Changing a nanobody against a Chloroflexota metallopeptidase

The target is a metallopeptidase family protein from a Chloroflexota bacterium.

Target sequence: MPLRLDRDEFEKMVSLALDELPDWVREHMNNVAVTLALWPSREQLDSVGARHRGSLLGLYEGIPLTRRGRGYYLTPPDRITLFQRPLERHAGSRSHLVELIRDTIVHEVAHHFGLSDDHLRELNR

Starting nanobody, numbered sequentially like the target: DVQLVESGGGLVHPGGSLRLSCAASGRTFGIVSMGWFRQAPGKDREFVAAIMWLSGRTYYADSVQGRFTISRDNDKNSVYLQMNSLKPEDTAVYYCAALARLPVRGAYEVEDYWGRGTQVTVSS

A model of the two together, with the target as the first chain:
Amino acid sequence: MPLRLDRDEFEKMVSLALDELPDWVREHMNNVAVTLALWPSREQLDSVGARHRGSLLGLYEGIPLTRRGRGYYLTPPDRITLFQRPLERHAGSRSHLVELIRDTIVHEVAHHFGLSDDHLRELNR
Amino acid sequence: DVQLVESGGGLVHPGGSLRLSCAASGRTFGIVSMGWFRQAPGKDREFVAAIMWLSGRTYYADSVQGRFTISRDNDKNSVYLQMNSLKPEDTAVYYCAALARLPVRGAYEVEDYWGRGTQVTVSS
Repeated sequence: MPLRLDRDEFEKMVSLALDELPDWVREHMNNVAVTLALWPSREQLDSVGARHRGSLLGLYEGIPLTRRGRGYYLTPPDRITLFQRPLERHAGSRSHLVELIRDTIVHEVAHHFGLSDDHLRELNR
Repeated sequence: DVQLVESGGGLVHPGGSLRLSCAASGRTFGIVSMGWFRQAPGKDREFVAAIMWLSGRTYYADSVQGRFTISRDNDKNSVYLQMNSLKPEDTAVYYCAALARLPVRGAYEVEDYWGRGTQVTVSS
């Protein structure tokens, strides 16, 4: 029985997850925007080699270093996109969905900043 | 490749109790959560309970809140579902499930793994 939330309800779940982020994650997100999409795009799937759109829950995207030299006056924020339908597909309840969103953000941030699985276990709160 | 094996199902009277077990084997790294789903004849599979692997936080369907308890044993790679105050509407095949995170280039994919199920029948 997959969840199927309207946009407003899903945004509430995301807001709750953001309120529950560990402090170390918040510190890494000072210049990171959180955006929402129903599904990952084909370009996003291809960029990471994902097998199908239902398996990608979120994606951290930054400005490639090769483009930084031409637009160095201002650097736009990095972005974490959360994919609503994949997240709903893998959650059993609204409270479970909030935790899955939180876990997704934590892992995208950790992966981008090179934090190890052992470090995540120590910070698992 | 994760293999999940359920046990502990059976026949009980209303108000009775059962404890389901699920043992995970194979390569169990990257598990995000484990939990239980159930499917009654002619109905869709529904969520029962989940436990997050790292944090230990637990989540329950409204219909079982207060009656069922999920727990885990890290040493045995096992999860348990203690089912108390059973009702006829709890009759179903109960499936153990795991959600695992698999790294891909610069991100993670998720994948579901399922057990074969164990029958629970609550009947007077």

All structures and binding effects described here are computed, not measured.

The first mutant, V110T, is expected to hurt binding. In the starting design, the binder's CDR3 residue Val110 makes a backbone hydrogen bond with the target's Ser55 and packs against Ser55, Leu57 and His90. Threonine has a similar shape but trades a methyl for a hydroxyl, which may suit this partly greasy spot poorly. The mutant has no reliable pose to confirm that.

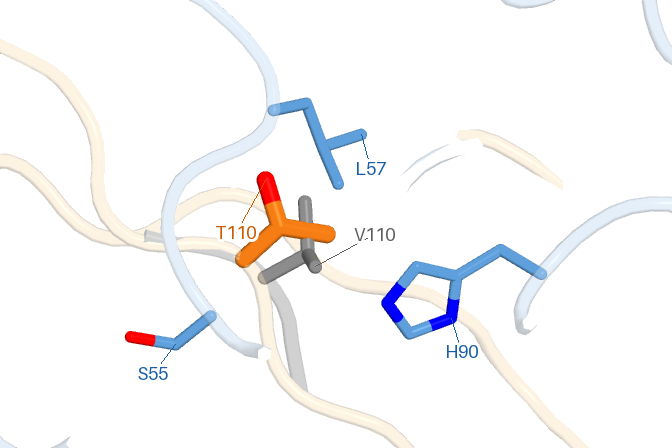
V110T beside the target's Ser55, Leu57 and His90, with the old side chain gray, the new one orange and target residues blue. These views use one predicted model apiece and draw its polar contacts as dashes; a bond that most other predictions lack is treated as absent in the text.

V104G/Y108F, also in CDR3, is expected to hurt badly. The binder's Val104 normally rests on the target's Val48, and its Tyr108 on the target's His107 and His111. Glycine removes a side chain and loosens the backbone, while phenylalanine drops a hydroxyl. With an uncertain pose and both changes made together, neither can be singled out.

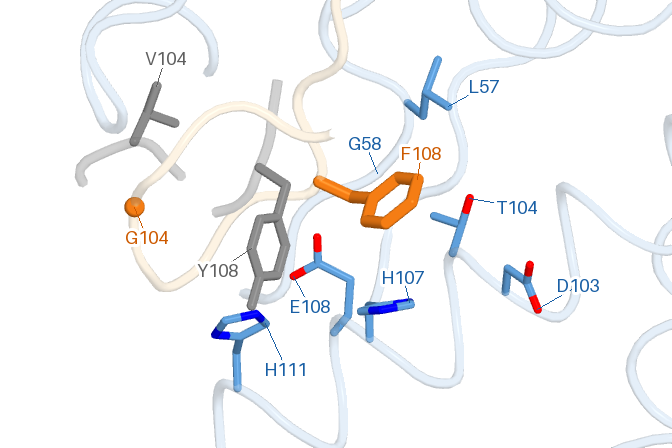
V104G/Y108F, with target residues including Leu57, His107, Glu108 and His111.

With L102I/Y108K, binding is again expected to suffer. The binder's Leu102 only grazes the target's Arg51, so losing the Tyr108 ring from the histidines seems the likelier cause. This mutant cannot separate the changes, however, and its placement is uncertain too.

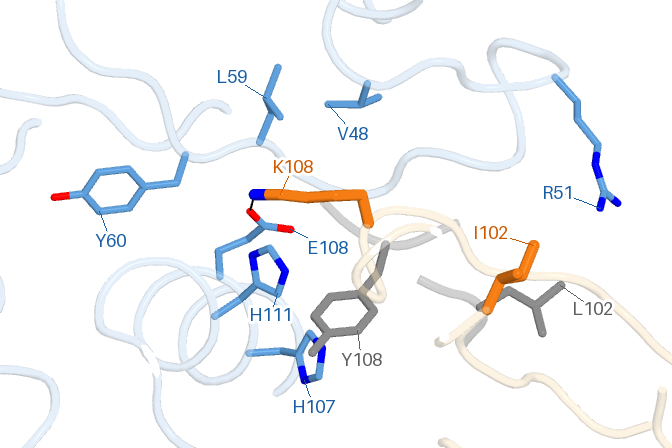
L102I/Y108K, with target residues including Arg51, His107 and His111.

G106L is expected to do considerable harm. The binder's Gly106, in CDR3, makes only glancing contact with the target's His111. No dependable pose emerges for leucine, but the loop may lack room for it or need a bend that glycine adopts more easily.

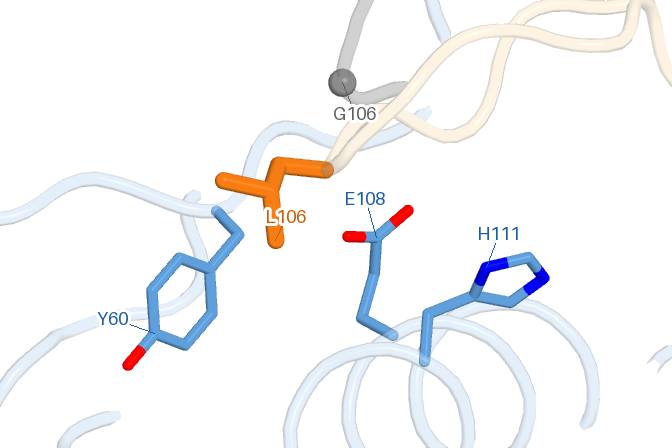
G106L near the target's Tyr60, Glu108 and His111.

Next door, A107G is expected to hurt. The binder's Ala107 sits against the target's Val48, and glycine gives up that methyl group while adding flexibility. Either effect could matter, and the modelled pose is too uncertain to tell.

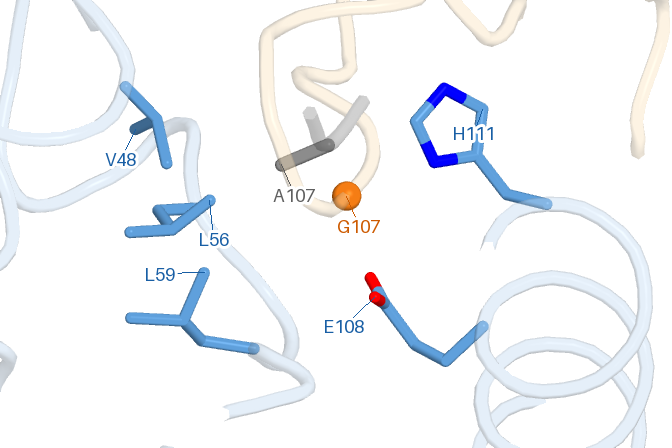
A107G among the target's Val48, Leu56, Leu59, Glu108 and His111.

Y59F, in CDR2, is expected to help greatly. The binder's Tyr59 lies against Ser95, His96 and Glu99 of a target helix and hydrogen-bonds to Glu99. Phenylalanine keeps the packing without the bond. The contacts do not explain so large a gain, though a hydroxyl in that spot may cost more to strip of water than its bond repays. This mutant becomes the running best.

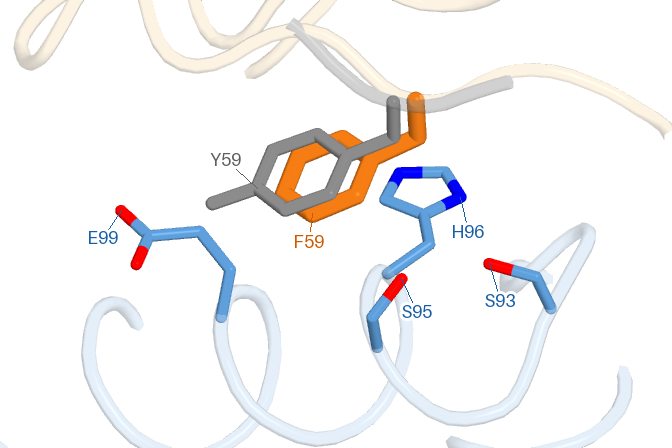
Y59F against the target's Ser93, Ser95, His96 and Glu99.

Adding D112W to the running best is expected to hurt severely. The binder's Asp112, in CDR3, hydrogen-bonds to the target's His90, whereas tryptophan merely leans on it. The binder's Arg105 gains a hydrogen bond to the backbone of the target's Ser47, but a small polar partner for His90 appears to be worth more.

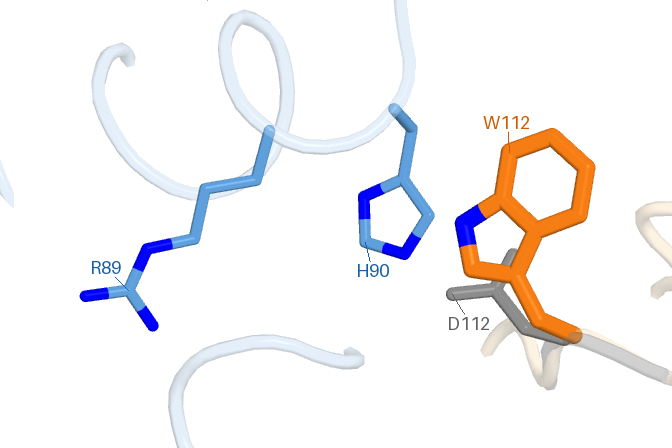
D112W beside the target's Arg89 and His90.

A large loss is also expected from R101Q. The binder's CDR3 residue Arg101 forms a salt bridge with the target's Asp103, and both hydrogen-bonds to and packs against His107. Glutamine, shorter and neutral, only brushes His107 and Asp117. The loop gains contacts with the target's Arg51 and Leu57 but loses some with Val48, suggesting that arginine helps position it as well as supplying charge.

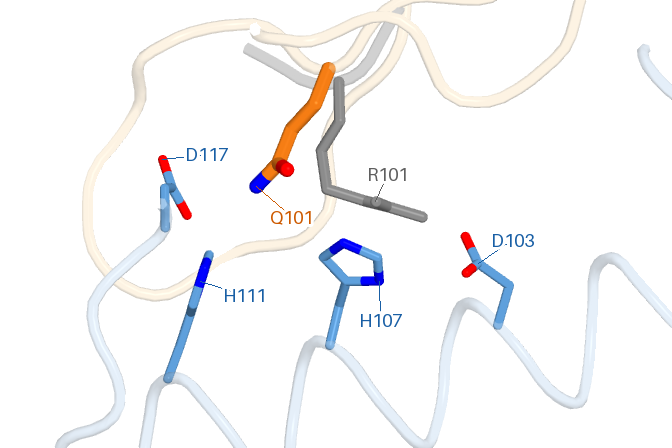
R101Q with the target's Asp103, His107, His111 and Asp117.

A107S is expected to make little difference. Serine keeps the binder's contact with the target's Val48 and adds a hydrogen bond to Glu108, perhaps only replacing bonds to water. The running best retains alanine.

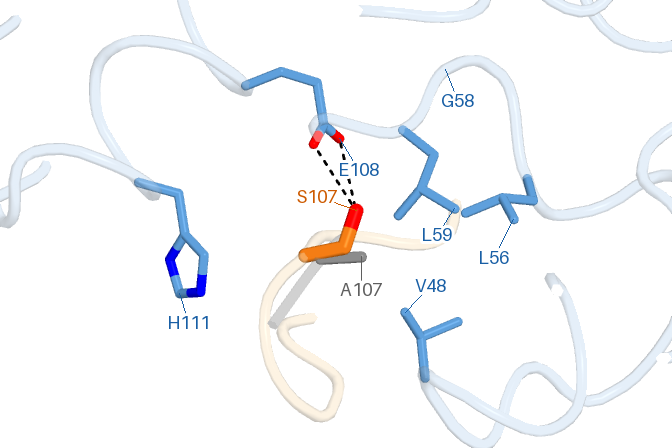
A107S, with target residues including Val48, Leu56 and Glu108.

In CDR2, S55D is expected to hurt. In the running best, the binder's Ser55 hydrogen-bonds to the target's Glu99. Aspartate gains a salt bridge with the target's Arg102 but puts negative charge beside Glu99. That repulsion and the lost hydrogen bond probably outweigh the new attraction.

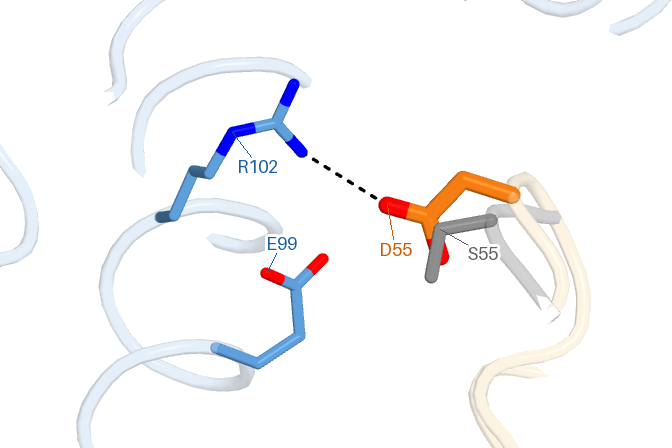
S55D between the target's Glu99 and Arg102.

R57K/L102F is expected to help. The binder's Arg57, in CDR2, forms salt bridges with the target's Glu20 and Glu99 while lying near the like-charged Arg102. Lysine gives up Glu20 but keeps the packing and salt bridge with Glu99, and is still near Arg102. The binder's Phe102 has no lasting target contact. Elsewhere, the binder's Asp44 and Leu99 gain packing against the target's Met1 and Leu100 respectively, while its Arg105 loses a backbone bond to Val48. Neither change can be credited alone, and both enter the running best.

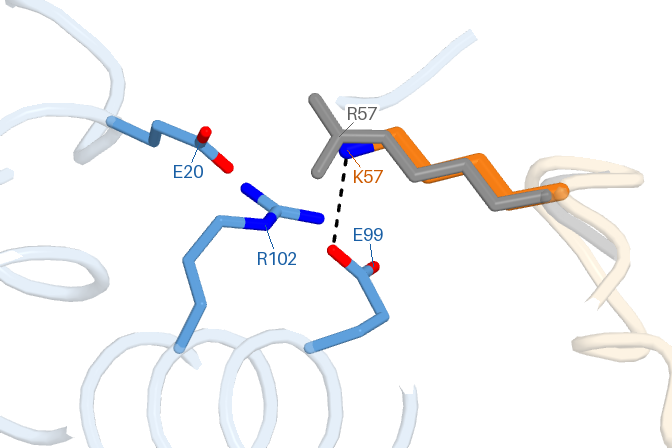
R57K near the target's Glu20, Glu99 and Arg102.

Changing that lysine, with K57H, is expected to hurt. The binder's histidine still touches the target's Glu99, but a hydrogen bond replaces the salt bridge. Since histidine is shorter and mostly neutral, this suggests that a long, positive side chain suits the position.

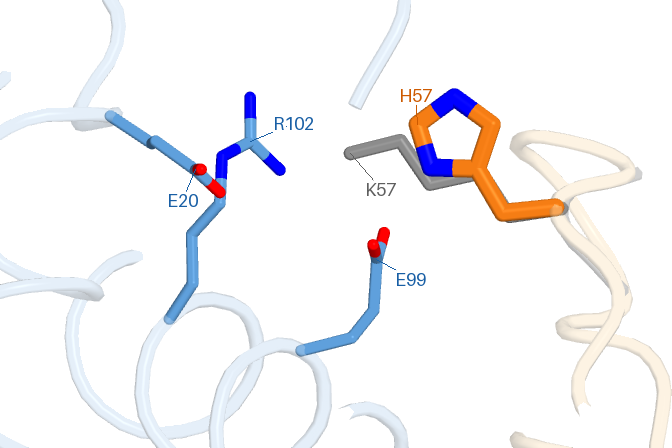
K57H near the target's Glu20, Glu99 and Arg102.

L99I is expected to leave binding about the same. Either side chain at this CDR3 position packs against the target's His90 and Leu100. The binder gains some contacts with His96 and Leu100 and loses Val110's packing on the target's Ser55. The site seems to accept either hydrophobic shape, and leucine stays.

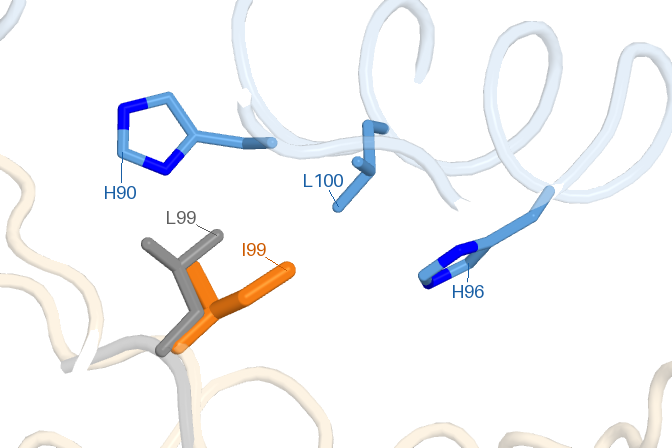
L99I among the target's His90, His96 and Leu100.

D112Y is expected to weaken binding. Tyrosine packs against the target's His90 and hydrogen-bonds to its backbone, replacing the bond made by the binder's aspartate. The binder's Arg105 regains its backbone bond to Val48, but its Asp44 loses contact with Met1. As with tryptophan, a bulky ring seems a poor substitute for the compact carboxylate.

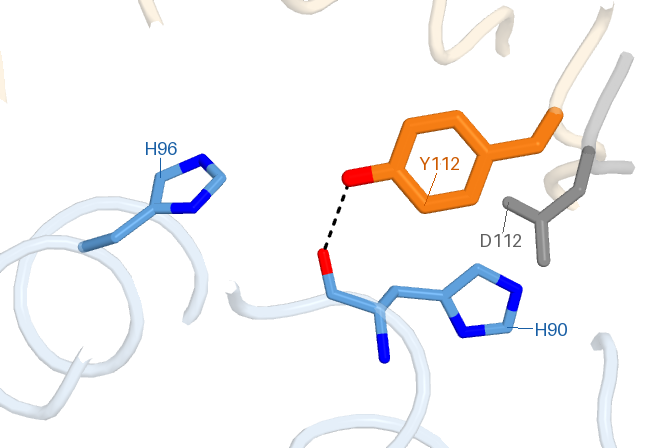
D112Y beside the target's His90 and His96.

Y108K, this time alone, is expected to hurt. The binder's tyrosine spans the target's His107 and His111, while lysine keeps only His111. Despite some new packing elsewhere, the binder also loses Val104's contact with Val48 and Leu99's with Leu100. A broad ring probably fits the histidines better than a flexible, charged chain.

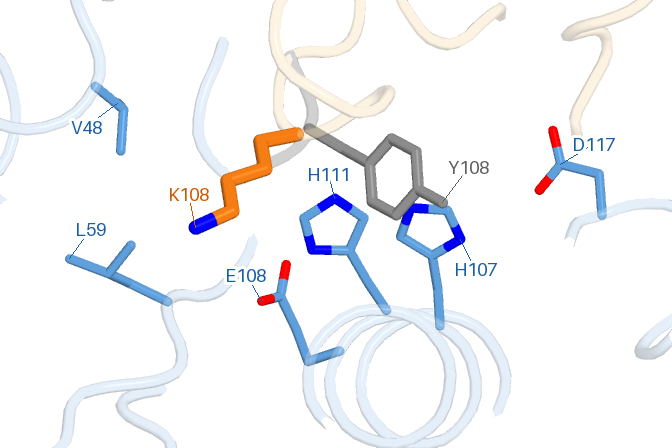
Y108K, with target residues including His107, Glu108 and His111.

F59T is expected to help. The binder's threonine keeps contact with the target's Ser95 and His96 but no longer reaches Glu99. The binder's framework residue Phe37 now touches the target's Gly92, and its Phe47 and Ala50 touch His96, although its Arg45 loses a backbone bond to Met1. The smaller side chain may let these surfaces settle closer, and like phenylalanine it avoids tyrosine's hydroxyl at Glu99. Threonine joins the running best.

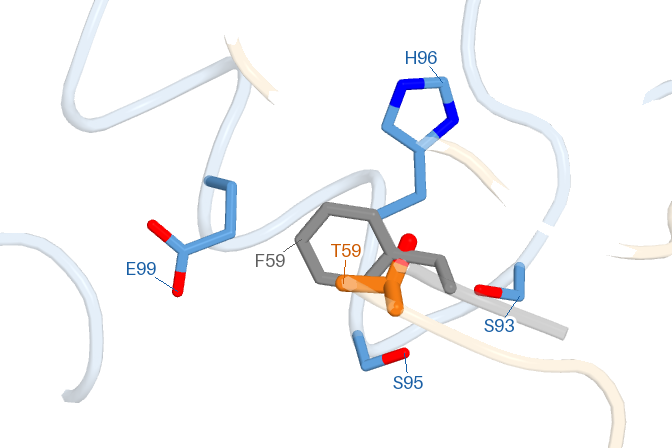
F59T against the target's Ser93, Ser95, His96 and Glu99.

From A107D, no real change is expected. The binder's aspartate packs against the target's Val48 and Leu56 but sits near the negative Glu108, and several hydrogen bonds rearrange elsewhere. Gains and costs may cancel, and alanine stays.

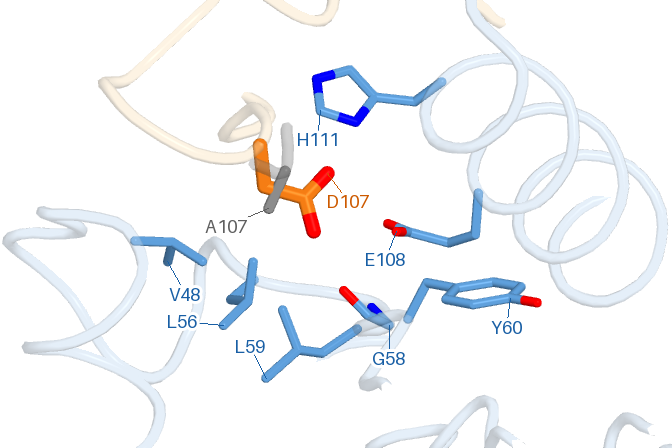
A107D, with target residues including Val48, Leu56 and Glu108.

The best design overall carries R57K/Y59T/L102F. It is predicted to bind far better than the starting nanobody, and its interface is modelled with confidence.

Final sequence: DVQLVESGGGLVHPGGSLRLSCAASGRTFGIVSMGWFRQAPGKDREFVAAIMWLSGKTTYADSVQGRFTISRDNDKNSVYLQMNSLKPEDTAVYYCAALARFPVRGAYEVEDYWGRGTQVTVSS

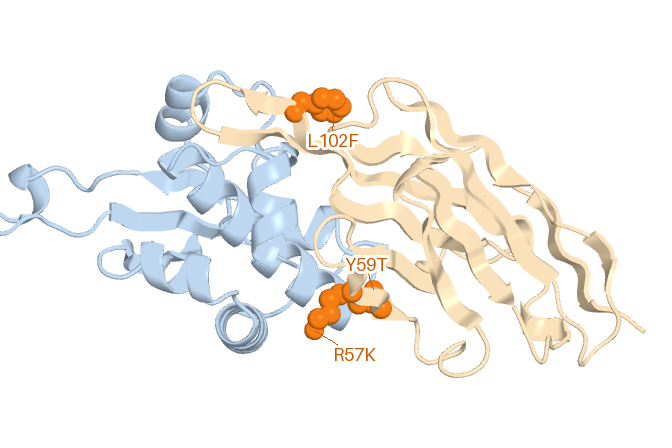
The final complex, with the target pale blue, the binder pale orange and side chains that differ from the start as orange spheres.

For this target, the predictions favor a CDR3 with Arg101 reaching the target's Asp103 and His107, and Tyr108 lying across His107 and His111. They favor valine at binder position 110 against Leu57 and His90, leucine or isoleucine at 99 against His90 and Leu100, and aspartate at 112 bonding to His90. Near the target's Val48, binder position 107 accepts alanine, serine or aspartate, while 106 is best left as glycine. Val104 and Arg105 also contact Val48, but neither is tested alone.

In CDR2, the predictions favor threonine at 59 over phenylalanine, and both over tyrosine, with the framework close to the target's Gly92 and His96. Beside the target's Glu99, they favor serine at binder position 55 and lysine over histidine at 57, although the final model shows that lysine packing without a salt bridge.

The changes to avoid in the binder are negative charge at 55, loss of charge at 101, bulk at 106 or 112, glycine at 107, lysine at 108 and threonine at 110.